# Designing an antibody against the molybdopterin synthase sulfur carrier subunit

The target is the molybdopterin synthase sulfur carrier subunit from Actinomycetes.

Target sequence: MQVIRVHYWAAARSAAGVAEEDVDVPGPVTLADLRADLVRRHPESDRLADVIKVCSVVIGDRPVSSSDPGSVLVEPGDTVEFLPPFAGG

Starting antibody Fv, numbered sequentially along each chain: VH: QVQLVQSGAEVKKPGSSVKVSCKASGYNFTRHFMSWVRQAPGQGLEYLGIILARFSITNYNEKFKGRVTITADKSTSTAYMELSSLRSEDTAVYYCARHPDQYETDDYGIDVWGQGTMVTVSS VL: DVVMTQSPLSLPVTLGQPASISCRSSQSLVSDNGDNWLYWFQQRPGQSPRRLIYKASNLASGVPDRFSGSGSGTDFTLKISRVEAEDVGVYYCMQSHQEPFTFGQGTKLEIK

A model of the two together, with the target as the first chain:
């Protein structure tokens, strides 16, 4: 019923194995909790946890500026984009 | 069929600004990073910065001390680079440069270059 | 910034002979997954650069197989097995391991 849509770019897409997924939520969640849930949903991936940590995040059309994902709230109906850095590292 | 077509040559006075355009065609403009690179006459290549047009997320080479601004217009598939407070050492050919599909791959190189735009700064 | 150093800076070669260009980085370009973020470009006289090699050793589409790339970490090589007249130009290495992306100073290949 209440859904957050997740889009993965580049190395995040490769790590997740899908370009996008819907996450059912009972209400708002923190970005930190969303990340943890996404990692649990992909137990076959060795890389997703590490890649997602270094991603820039965009919620709707607004980039997240906070370095603390526990302080960032994601609402049902939001689209969350995971964008790896411009450089490979 | 992939093309990056840049605006024409410009002659500028010191202290002014220049804005170079780069029209992309033949691919999904919003899935690729676009960087800008310059080449002074007889010299090598120097990176200026990069944009992901989908969200207007940018990063810049700190060497330019905030003089460079990179933007994009998704509706026309056009990237722009503006360099302000021009000096004679900014005389160079300016290239837009496409990176591979970032929705599909994790390759951080440059795969397509524009034809270049000569910017001459002289008093 | 990562410093990229090419050798030689000028490379006169007899047609049909091999050529080799070295590129060294001031720090390792290897990612955690083993990829080397090292690229080679060719710039013919009066033209924009074109991609030759991506990720150190992969030949770009449409590039003749007489070109090859090798190396890992900090030490990379571009080889041309048999130089042709059309290979005249300046060759650049580039790293995208970290921003700012940086280029070698270029190697000018000439036919002697």
């Amino acid at each position: 019923m209440q859904v957050i849509r997740v889009h993965y770019w580049a190395a995040a897409r490769s790590a997740a194995g899908v370009a996008e997924e819907d996450v059912d939520v009972p209400g708002p969640v923190t970005l930190a909790d969303l990340r943890a849930d996404l990692v649990r949903r992909h137990p076959e991936s060795d890389r997703l946890a590490d890649v997602i940590k270094v991603c820039s995040v965009v919620i709707g059309d607004r980039p997240v500026s906070s370095s603390d994902p526990g302080s960032v709230l994601v609402e049902p109906g939001d689209t969350v984009e995971f964008l790896p850095p411009f450089a490979g590292g | 069929q992939v093309q990056l077509v840049q605006s024409g040559a410009e002659v500028k006075k010191p202290g002014s600004s220049v804005k170079v355009s780069c029209k992309a065609s033949g691919y999904n403009f919003t899935r690729h990073f676009m960087s800008w690179v310059r080449q002074a006459p007889g010299q090598g290549l120097e990176y200026l910065g990069i944009i992901l047009a989908r969200f207007s997320i940018t990063n810049y080479n700190e060497k330019f001390k905030g003089r460079v601004t990179i933007t994009a217009d998704k509706s026309t598939s056009t990237a722009y680079m503006e360099l302000s407070s021009l000096r004679s050492e900014d005389t160079a050919v300016y290239y837009c440069a496409r990176h591979p599909d970032q929705y599909e791959t994790d390759d951080y190189g440059i795969d397509v270059w524009g034809q270049g735009t000569m910017v001459t700064v002289s008093s | 910034d990562v410093v990229m150093t090419q050798s030689p800076l000028s490379l006169p070669v007899t047609l049909g002979q091999p050529a080799s260009i070295s590129c060294r980085s001031s720090q390792s370009l290897v990612s955690d997954n083993g990829d080397n973020w090292l690229y080679w470009f060719q710039q013919r006289p009066g033209q924009s650069p074109r991609r030759l090699i991506y990720k150190a050793s992969n030949l770009a589409s449409g590039v003749p197989d007489r070109f090859s790339g090798s190396g890992s970490g900090t030490d990379f090589t571009l080889k041309i097995s048999r130089v042709e007249a059309e290979d005249v130009g300046v060759y650049y290495c580039m790293q995208s391991h970290q921003e700012p992306f940086t280029f070698g100073q270029g190697t000018k290949l000439e036919i002697k």

All structures here, and all judgments of whether binding improves, weakens or holds, are computed rather than measured.

## Target F86 and the nearby strands

Q: Heavy F33 rests on target F86, and heavy Y108 lies along target F86, A87 and G88. Is heavy F33->I + heavy Y108->H a predicted gain, a loss or neutral for binding?

A: Neutral, so the starting sequence remains the working design. Both new residues keep those contacts, and the histidine adds a hydrogen bond to the target F86 backbone, while light E99 loses touch with that residue. These shifts may cancel.

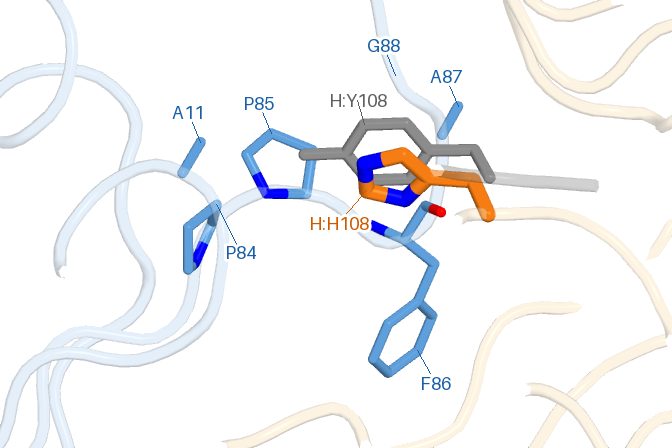
Heavy Y108->H near target F86, A87 and G88, with the old side chain gray, the new one orange and target residues blue. The close-ups each come from a single predicted structure, whose polar contacts are dashed; the text counts only contacts that most of the models share.

Q: Light E99 leans against target F86. Is the light E99->Y variant predicted to bind more tightly than the working design?

A: No, about as tightly in the model, and it is not kept. The tyrosine only grazes target F86 and A87, so its ring probably buries little surface.

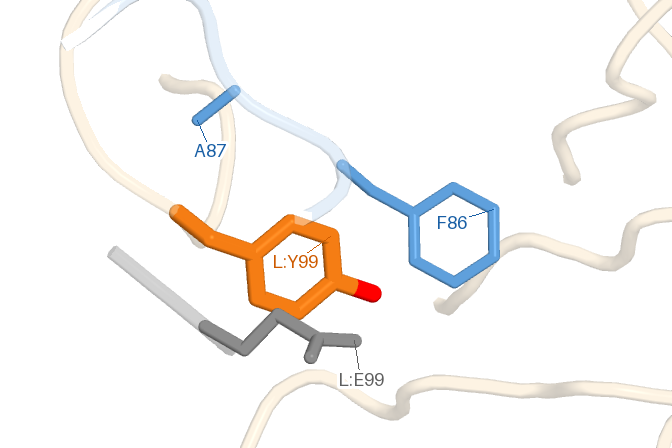
Light E99->Y beside target F86 and A87.

Q: Heavy F55 covers target W9, V58, E81 and L83, all on strands. What happens to predicted affinity with heavy F55->R?

A: It falls, and the phenylalanine stays. The arginine still touches target V58, forms salt bridges with target D61 and E81, and hydrogen-bonds to the target G60 backbone. However, it leaves target W9 and L83, and the polar links apparently cannot repay that lost hydrophobic contact.

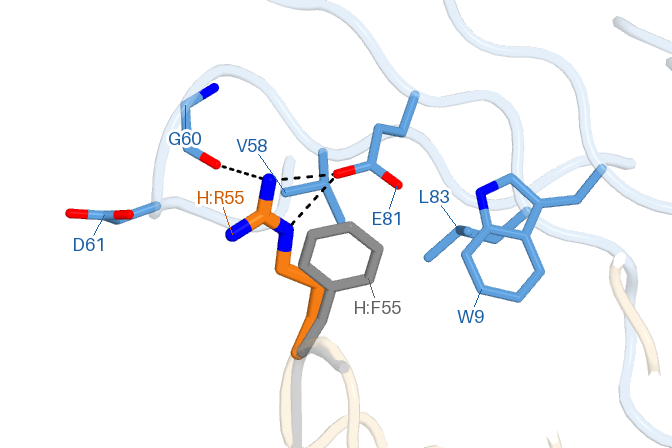
Heavy F55->R among target W9, V58, D61, E81 and L83.

Q: Light F101 contacts target F86 and A87. Is the light F101->T variant expected to bind worse?

A: No, about equally, and the working design is unchanged. The threonine makes no lasting contact with the target, but light E99 gains a hydrogen bond to the target F86 backbone, which may compensate.

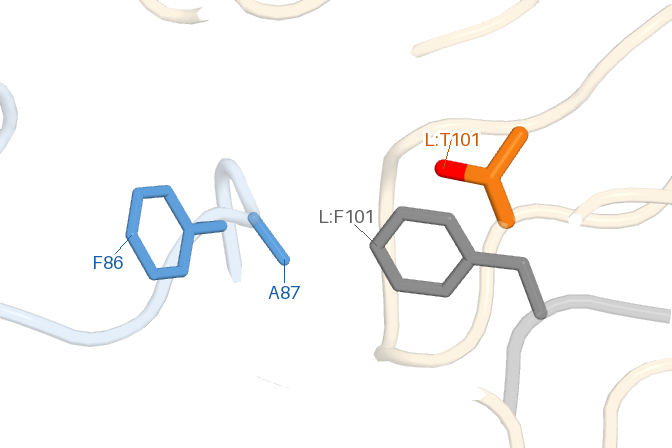
Light F101->T with target F86 and A87.

Q: Heavy I57 touches target F86, while heavy Q102 rests on target W9 and shares a backbone hydrogen bond with target A10. Is heavy I57->M + heavy Q102->P a computed gain, a loss or neutral?

A: Neutral, and the pair is set aside. The methionine moves onto target L83, the proline preserves the glutamine's contacts, and heavy E104 gains a salt bridge with target R13. This design alone cannot show whether both substitutions are inert or their effects cancel.

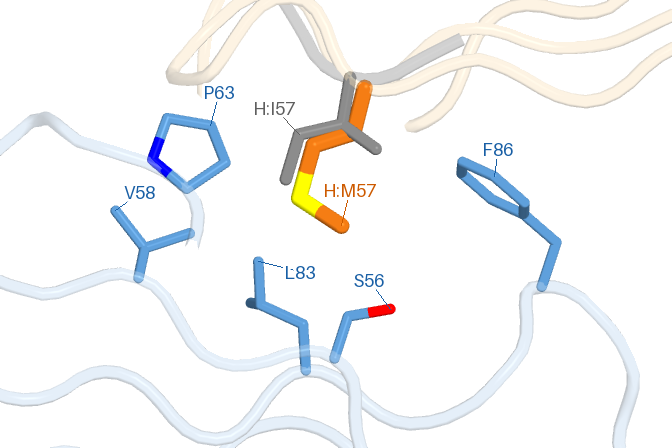
Heavy I57->M near target V58, L83 and F86.

Q: Heavy I57, in CDR2, still sits against target F86. Does the heavy I57->Y variant bind more tightly in the model?

A: No, predicted binding is about the same, and the tyrosine is not adopted. It reaches target S56 and L83 and hydrogen-bonds to the target P84 backbone. Meanwhile heavy L52 loses target L83 and F86, and heavy N59 loses target F86, so the ring may gain contacts at its neighbors' expense.

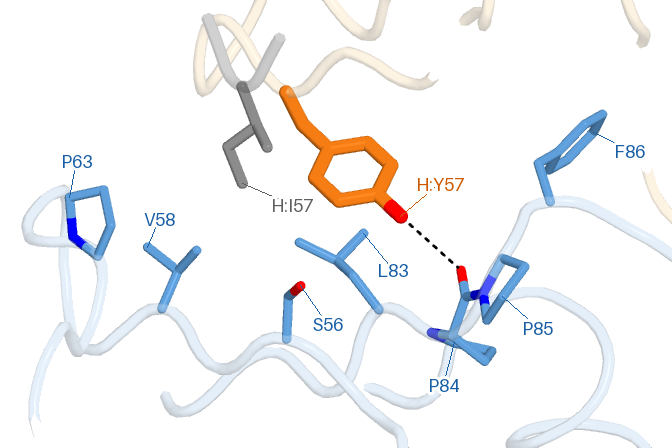
Heavy I57->Y with target S56, L83, P84 and F86.

## Light CDR3 and the target's glycine tail

Q: The backbone of light S96 hydrogen-bonds to that of target G88. What happens to computed affinity with light S96->N?

A: It holds steady, and the serine stays. The bond survives, plausibly because it needs no particular side chain. Heavy R54 loses its salt bridge with target D61, and heavy Y108 leaves target F86, at no evident cost.

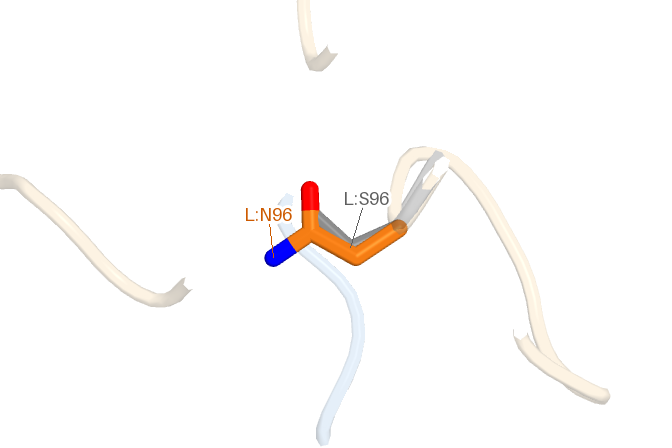
Light S96->N, with the old binder overlaid on the new pose and no target residue near enough to draw.

Q: Light H97 lies against target G89 and makes a backbone hydrogen bond with it. Is the light H97->P variant predicted to bind worse?

A: No, about equally, and it is not carried forward. The proline gives up target G89 for F86. Heavy F33 and I57 gain contacts while heavy L52, R54 and F55 lose some, suggesting a rearrangement with no net benefit.

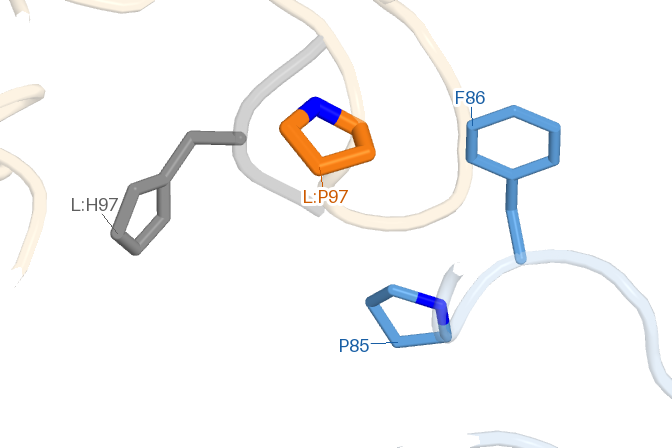
Light H97->P near target P85 and F86, with the old binder overlaid on the new pose.

## The heavy loops, from target L83 to W9

Q: Heavy I57 contacts target F86. Is heavy I57->M on its own a predicted gain, a loss or neutral?

A: A gain, and this becomes the working design. The methionine again settles on target L83, heavy R54 switches its salt bridge from target D61 to E81, and heavy F55 leaves target W9. A flexible chain may reach target L83 with less disturbance around target F86 than tyrosine causes. The earlier neutral pair now suggests that heavy Q102->P offsets this benefit.

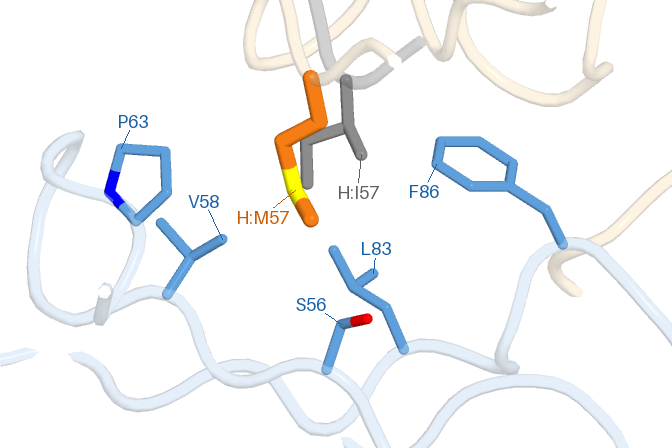
Heavy I57->M among target S56, V58, P63, L83 and F86.

Q: Heavy Q102 meets target W9 and the A10 backbone, and heavy Y108 lines target F86, A87 and G88. Is heavy Q102->L + heavy Y108->F expected to tighten binding?

A: No, predicted binding weakens, and both are dropped. The leucine keeps the glutamine's contacts, but the phenylalanine trades target F86 for A10 and A11, and light W37 loses a hydrogen bond to the target G89 backbone. A looser hold on the tail may be responsible, though neither substitution is tested alone.

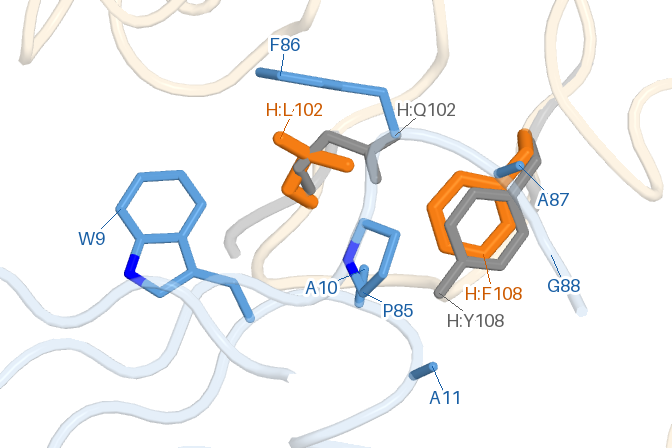
Heavy Q102->L + heavy Y108->F near target W9, A10, A11 and F86, with the old binder overlaid on the new pose.

Q: Heavy F33, in CDR1, presses against target F86. What happens to modelled affinity with heavy F33->E?

A: It falls, so the phenylalanine remains. The glutamate still touches target F86, but burying a charge beside a nonpolar ring is probably costly. That fits the earlier tolerance of hydrophobic isoleucine here, as part of a pair.

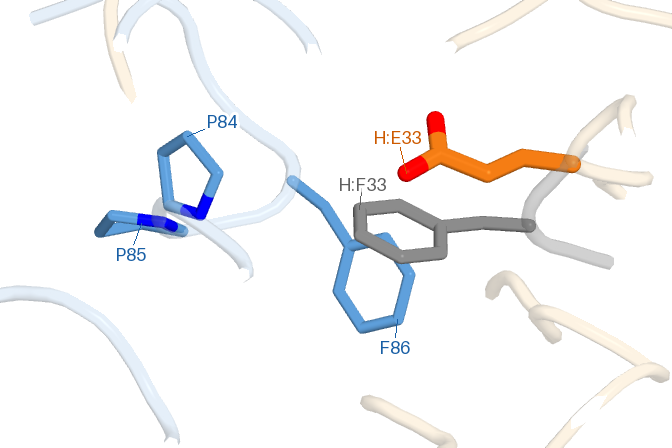
Heavy F33->E beside target P84, P85 and F86.

Q: Heavy Y103, in CDR3, rests on target W9. Is the heavy Y103->R variant expected to bind worse?

A: No, it is predicted to bind better and becomes the working design. The arginine keeps target W9, reaches target H7, hydrogen-bonds to the backbones of target Y8 and A19, and forms a salt bridge with target E20. Its long stem likely preserves the packing while its charged tip finds polar partners that the tyrosine leaves unused.

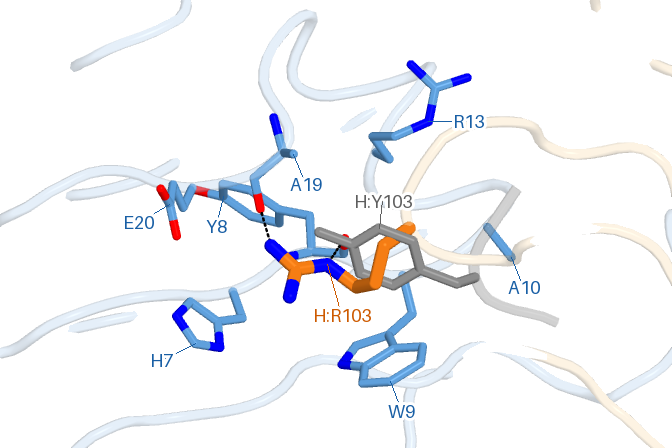
Heavy Y103->R with target H7, Y8, W9, A19 and E20.

Q: Heavy R103 now engages target H7, Y8, W9, A19 and E20, and heavy E104 has a backbone hydrogen bond to target R13. Is heavy R103->M + heavy E104->R a predicted gain, a loss or neutral?

A: A loss, and the pair is discarded. The methionine touches target H7 and W9 but lacks the hydrogen bonds and salt bridge, while heavy R104 only brushes target R13. Both the missing polar links and repulsion between the arginines could contribute, and this design cannot separate them.

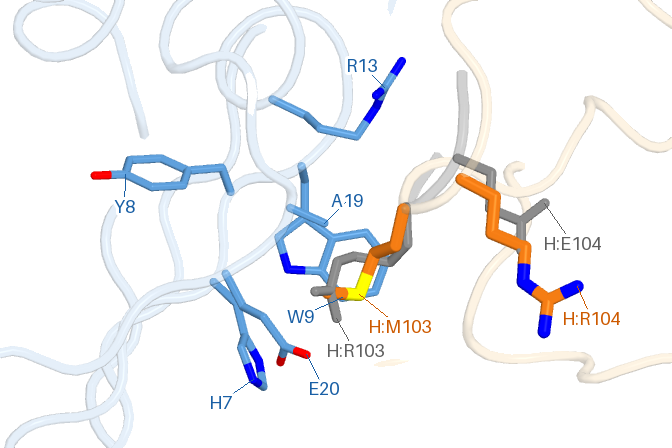
Heavy R103->M + heavy E104->R near target H7, W9, R13 and E20.

## The light-chain side

Q: Light A60, in CDR2, has no persistent contact with the target. Is the light A60->D variant predicted to bind more tightly?

A: No, about as tightly in the model, and the alanine stays. The aspartate is also out of reach, which probably explains the result. Heavy E104 and D106 lose contacts with target R13 and A10, respectively, without apparent penalty.

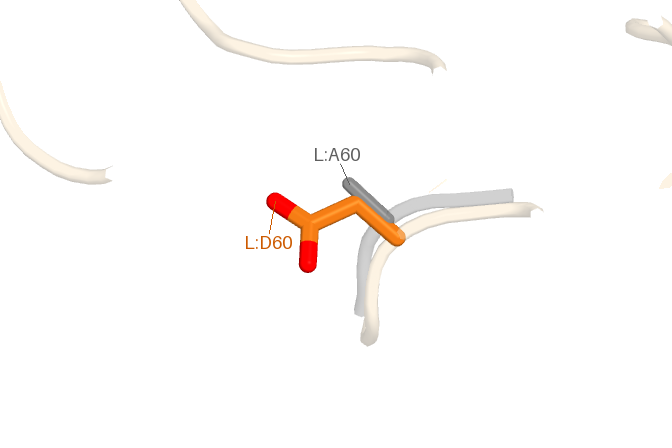
Light A60->D, with no target residue near enough to draw.

Q: Light E99 still leans on target F86. What happens to predicted affinity with light E99->H?

A: It holds steady, and the glutamate is retained. Like tyrosine before it, the histidine merely skims target F86 and A87, suggesting that a ring finds little to grip here.

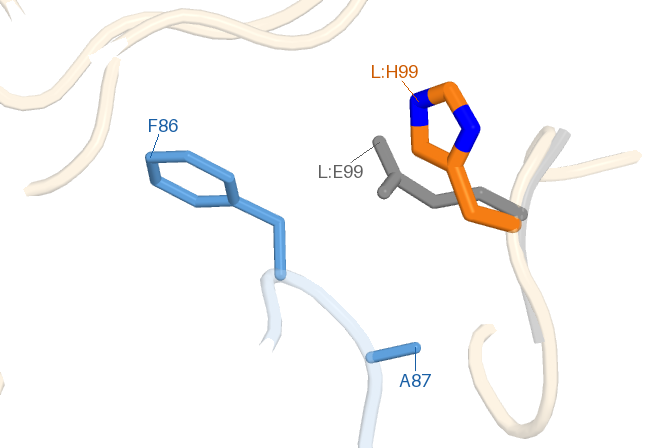
Light E99->H beside target F86 and A87.

Q: Light D32 only grazes target G89, while light H97 lies against that residue and bonds to its backbone. Is the light D32->S + light H97->F variant expected to bind worse?

A: No, predicted binding improves, and both enter the working design. The phenylalanine keeps the histidine's contacts, and the serine faintly touches target R47. Light W37 gains a hydrogen bond to the target G88 backbone, and light F101 regains target F86. The tail may seat better, perhaps helped by removing a negative charge near the target's C-terminus, but neither substitution can be credited alone.

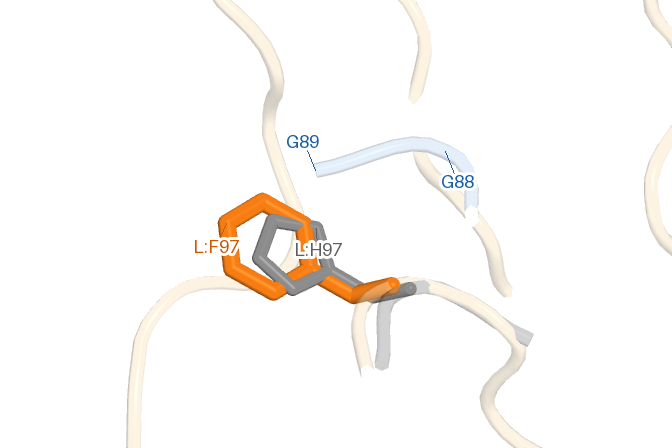
Light H97->F beside target G88 and G89.

## Between target W9 and F86

Q: Heavy L52 touches target W9 and F86. Is heavy L52->F a computed gain, a loss or neutral?

A: A loss, so the leucine stays. The phenylalanine keeps those contacts and adds target L83, while heavy R54 shifts its salt bridge from target D61 to E81. The contacts do not explain the result, though the larger ring may crowd the site.

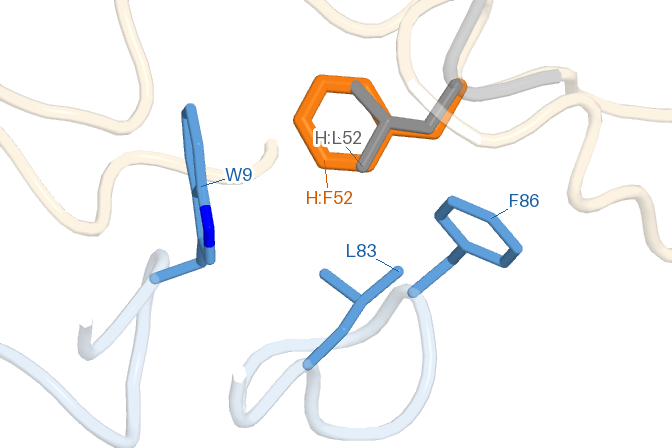
Heavy L52->F among target W9, L83 and F86.

Q: With heavy L52 still against target W9 and F86, is the heavy L52->E variant predicted to bind more tightly?

A: No, less tightly in the model, and the working design stands. The glutamate touches target L83 and F86 but loses target W9, and heavy R54 loses its salt bridge with target D61. A carboxylate probably suits this hydrophobic patch poorly.

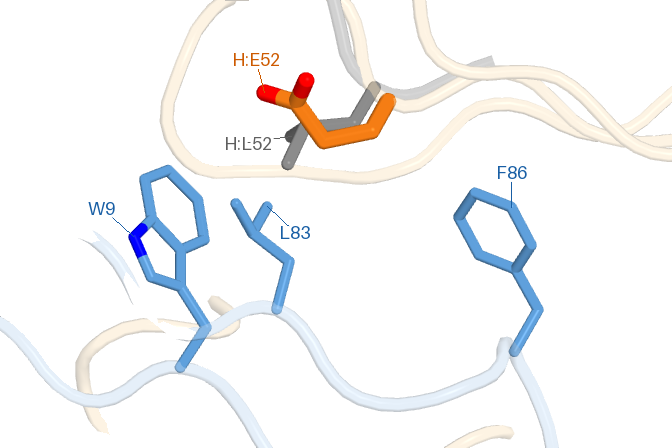
Heavy L52->E among target W9, L83 and F86.

## The whole interface

The best design carries heavy I57->M + heavy Y103->R + light D32->S + light H97->F. It is predicted to bind far better than the starting antibody, and its interface is modelled with confidence.

Final sequence: VH: QVQLVQSGAEVKKPGSSVKVSCKASGYNFTRHFMSWVRQAPGQGLEYLGIILARFSMTNYNEKFKGRVTITADKSTSTAYMELSSLRSEDTAVYYCARHPDQRETDDYGIDVWGQGTMVTVSS VL: DVVMTQSPLSLPVTLGQPASISCRSSQSLVSSNGDNWLYWFQQRPGQSPRRLIYKASNLASGVPDRFSGSGSGTDFTLKISRVEAEDVGVYYCMQSFQEPFTFGQGTKLEIK

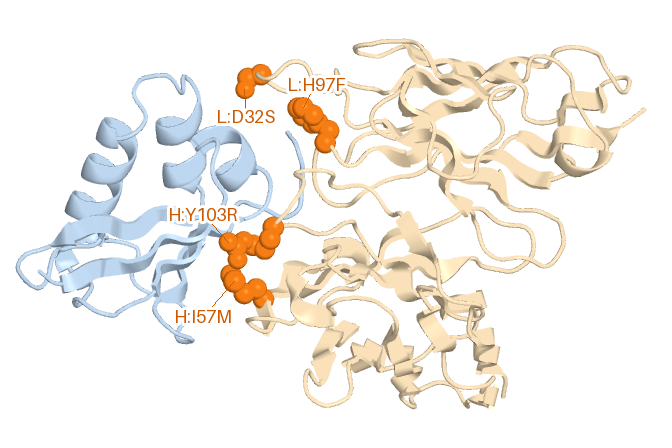
The final complex, with the target pale blue, the binder pale orange and the side chains that differ from the start as orange spheres.

The predictions favor hydrophobic cover over target W9, L83 and F86: a nonpolar residue at heavy 33, leucine at heavy 52, phenylalanine at heavy 55 and flexible methionine at heavy 57. Beside that patch they favor arginine at heavy 103, which keeps contact with target W9 while reaching target E20 and nearby backbone groups.

The target's glycine tail is held by backbone hydrogen bonds with light W37, S96 and F97, with heavy Y108 alongside. Here the predictions favor light S32 and F97 together, while the substitutions tried at light 60, 96, 99 and 101 make little difference.

They disfavor glutamate at heavy 33 or 52, arginine at heavy 55 and a bulky ring at heavy 52, as well as the pairs heavy Q102->L + heavy Y108->F and heavy R103->M + heavy E104->R. Against this target, a new charge appears most useful where it adds polar partners without giving up hydrophobic contact.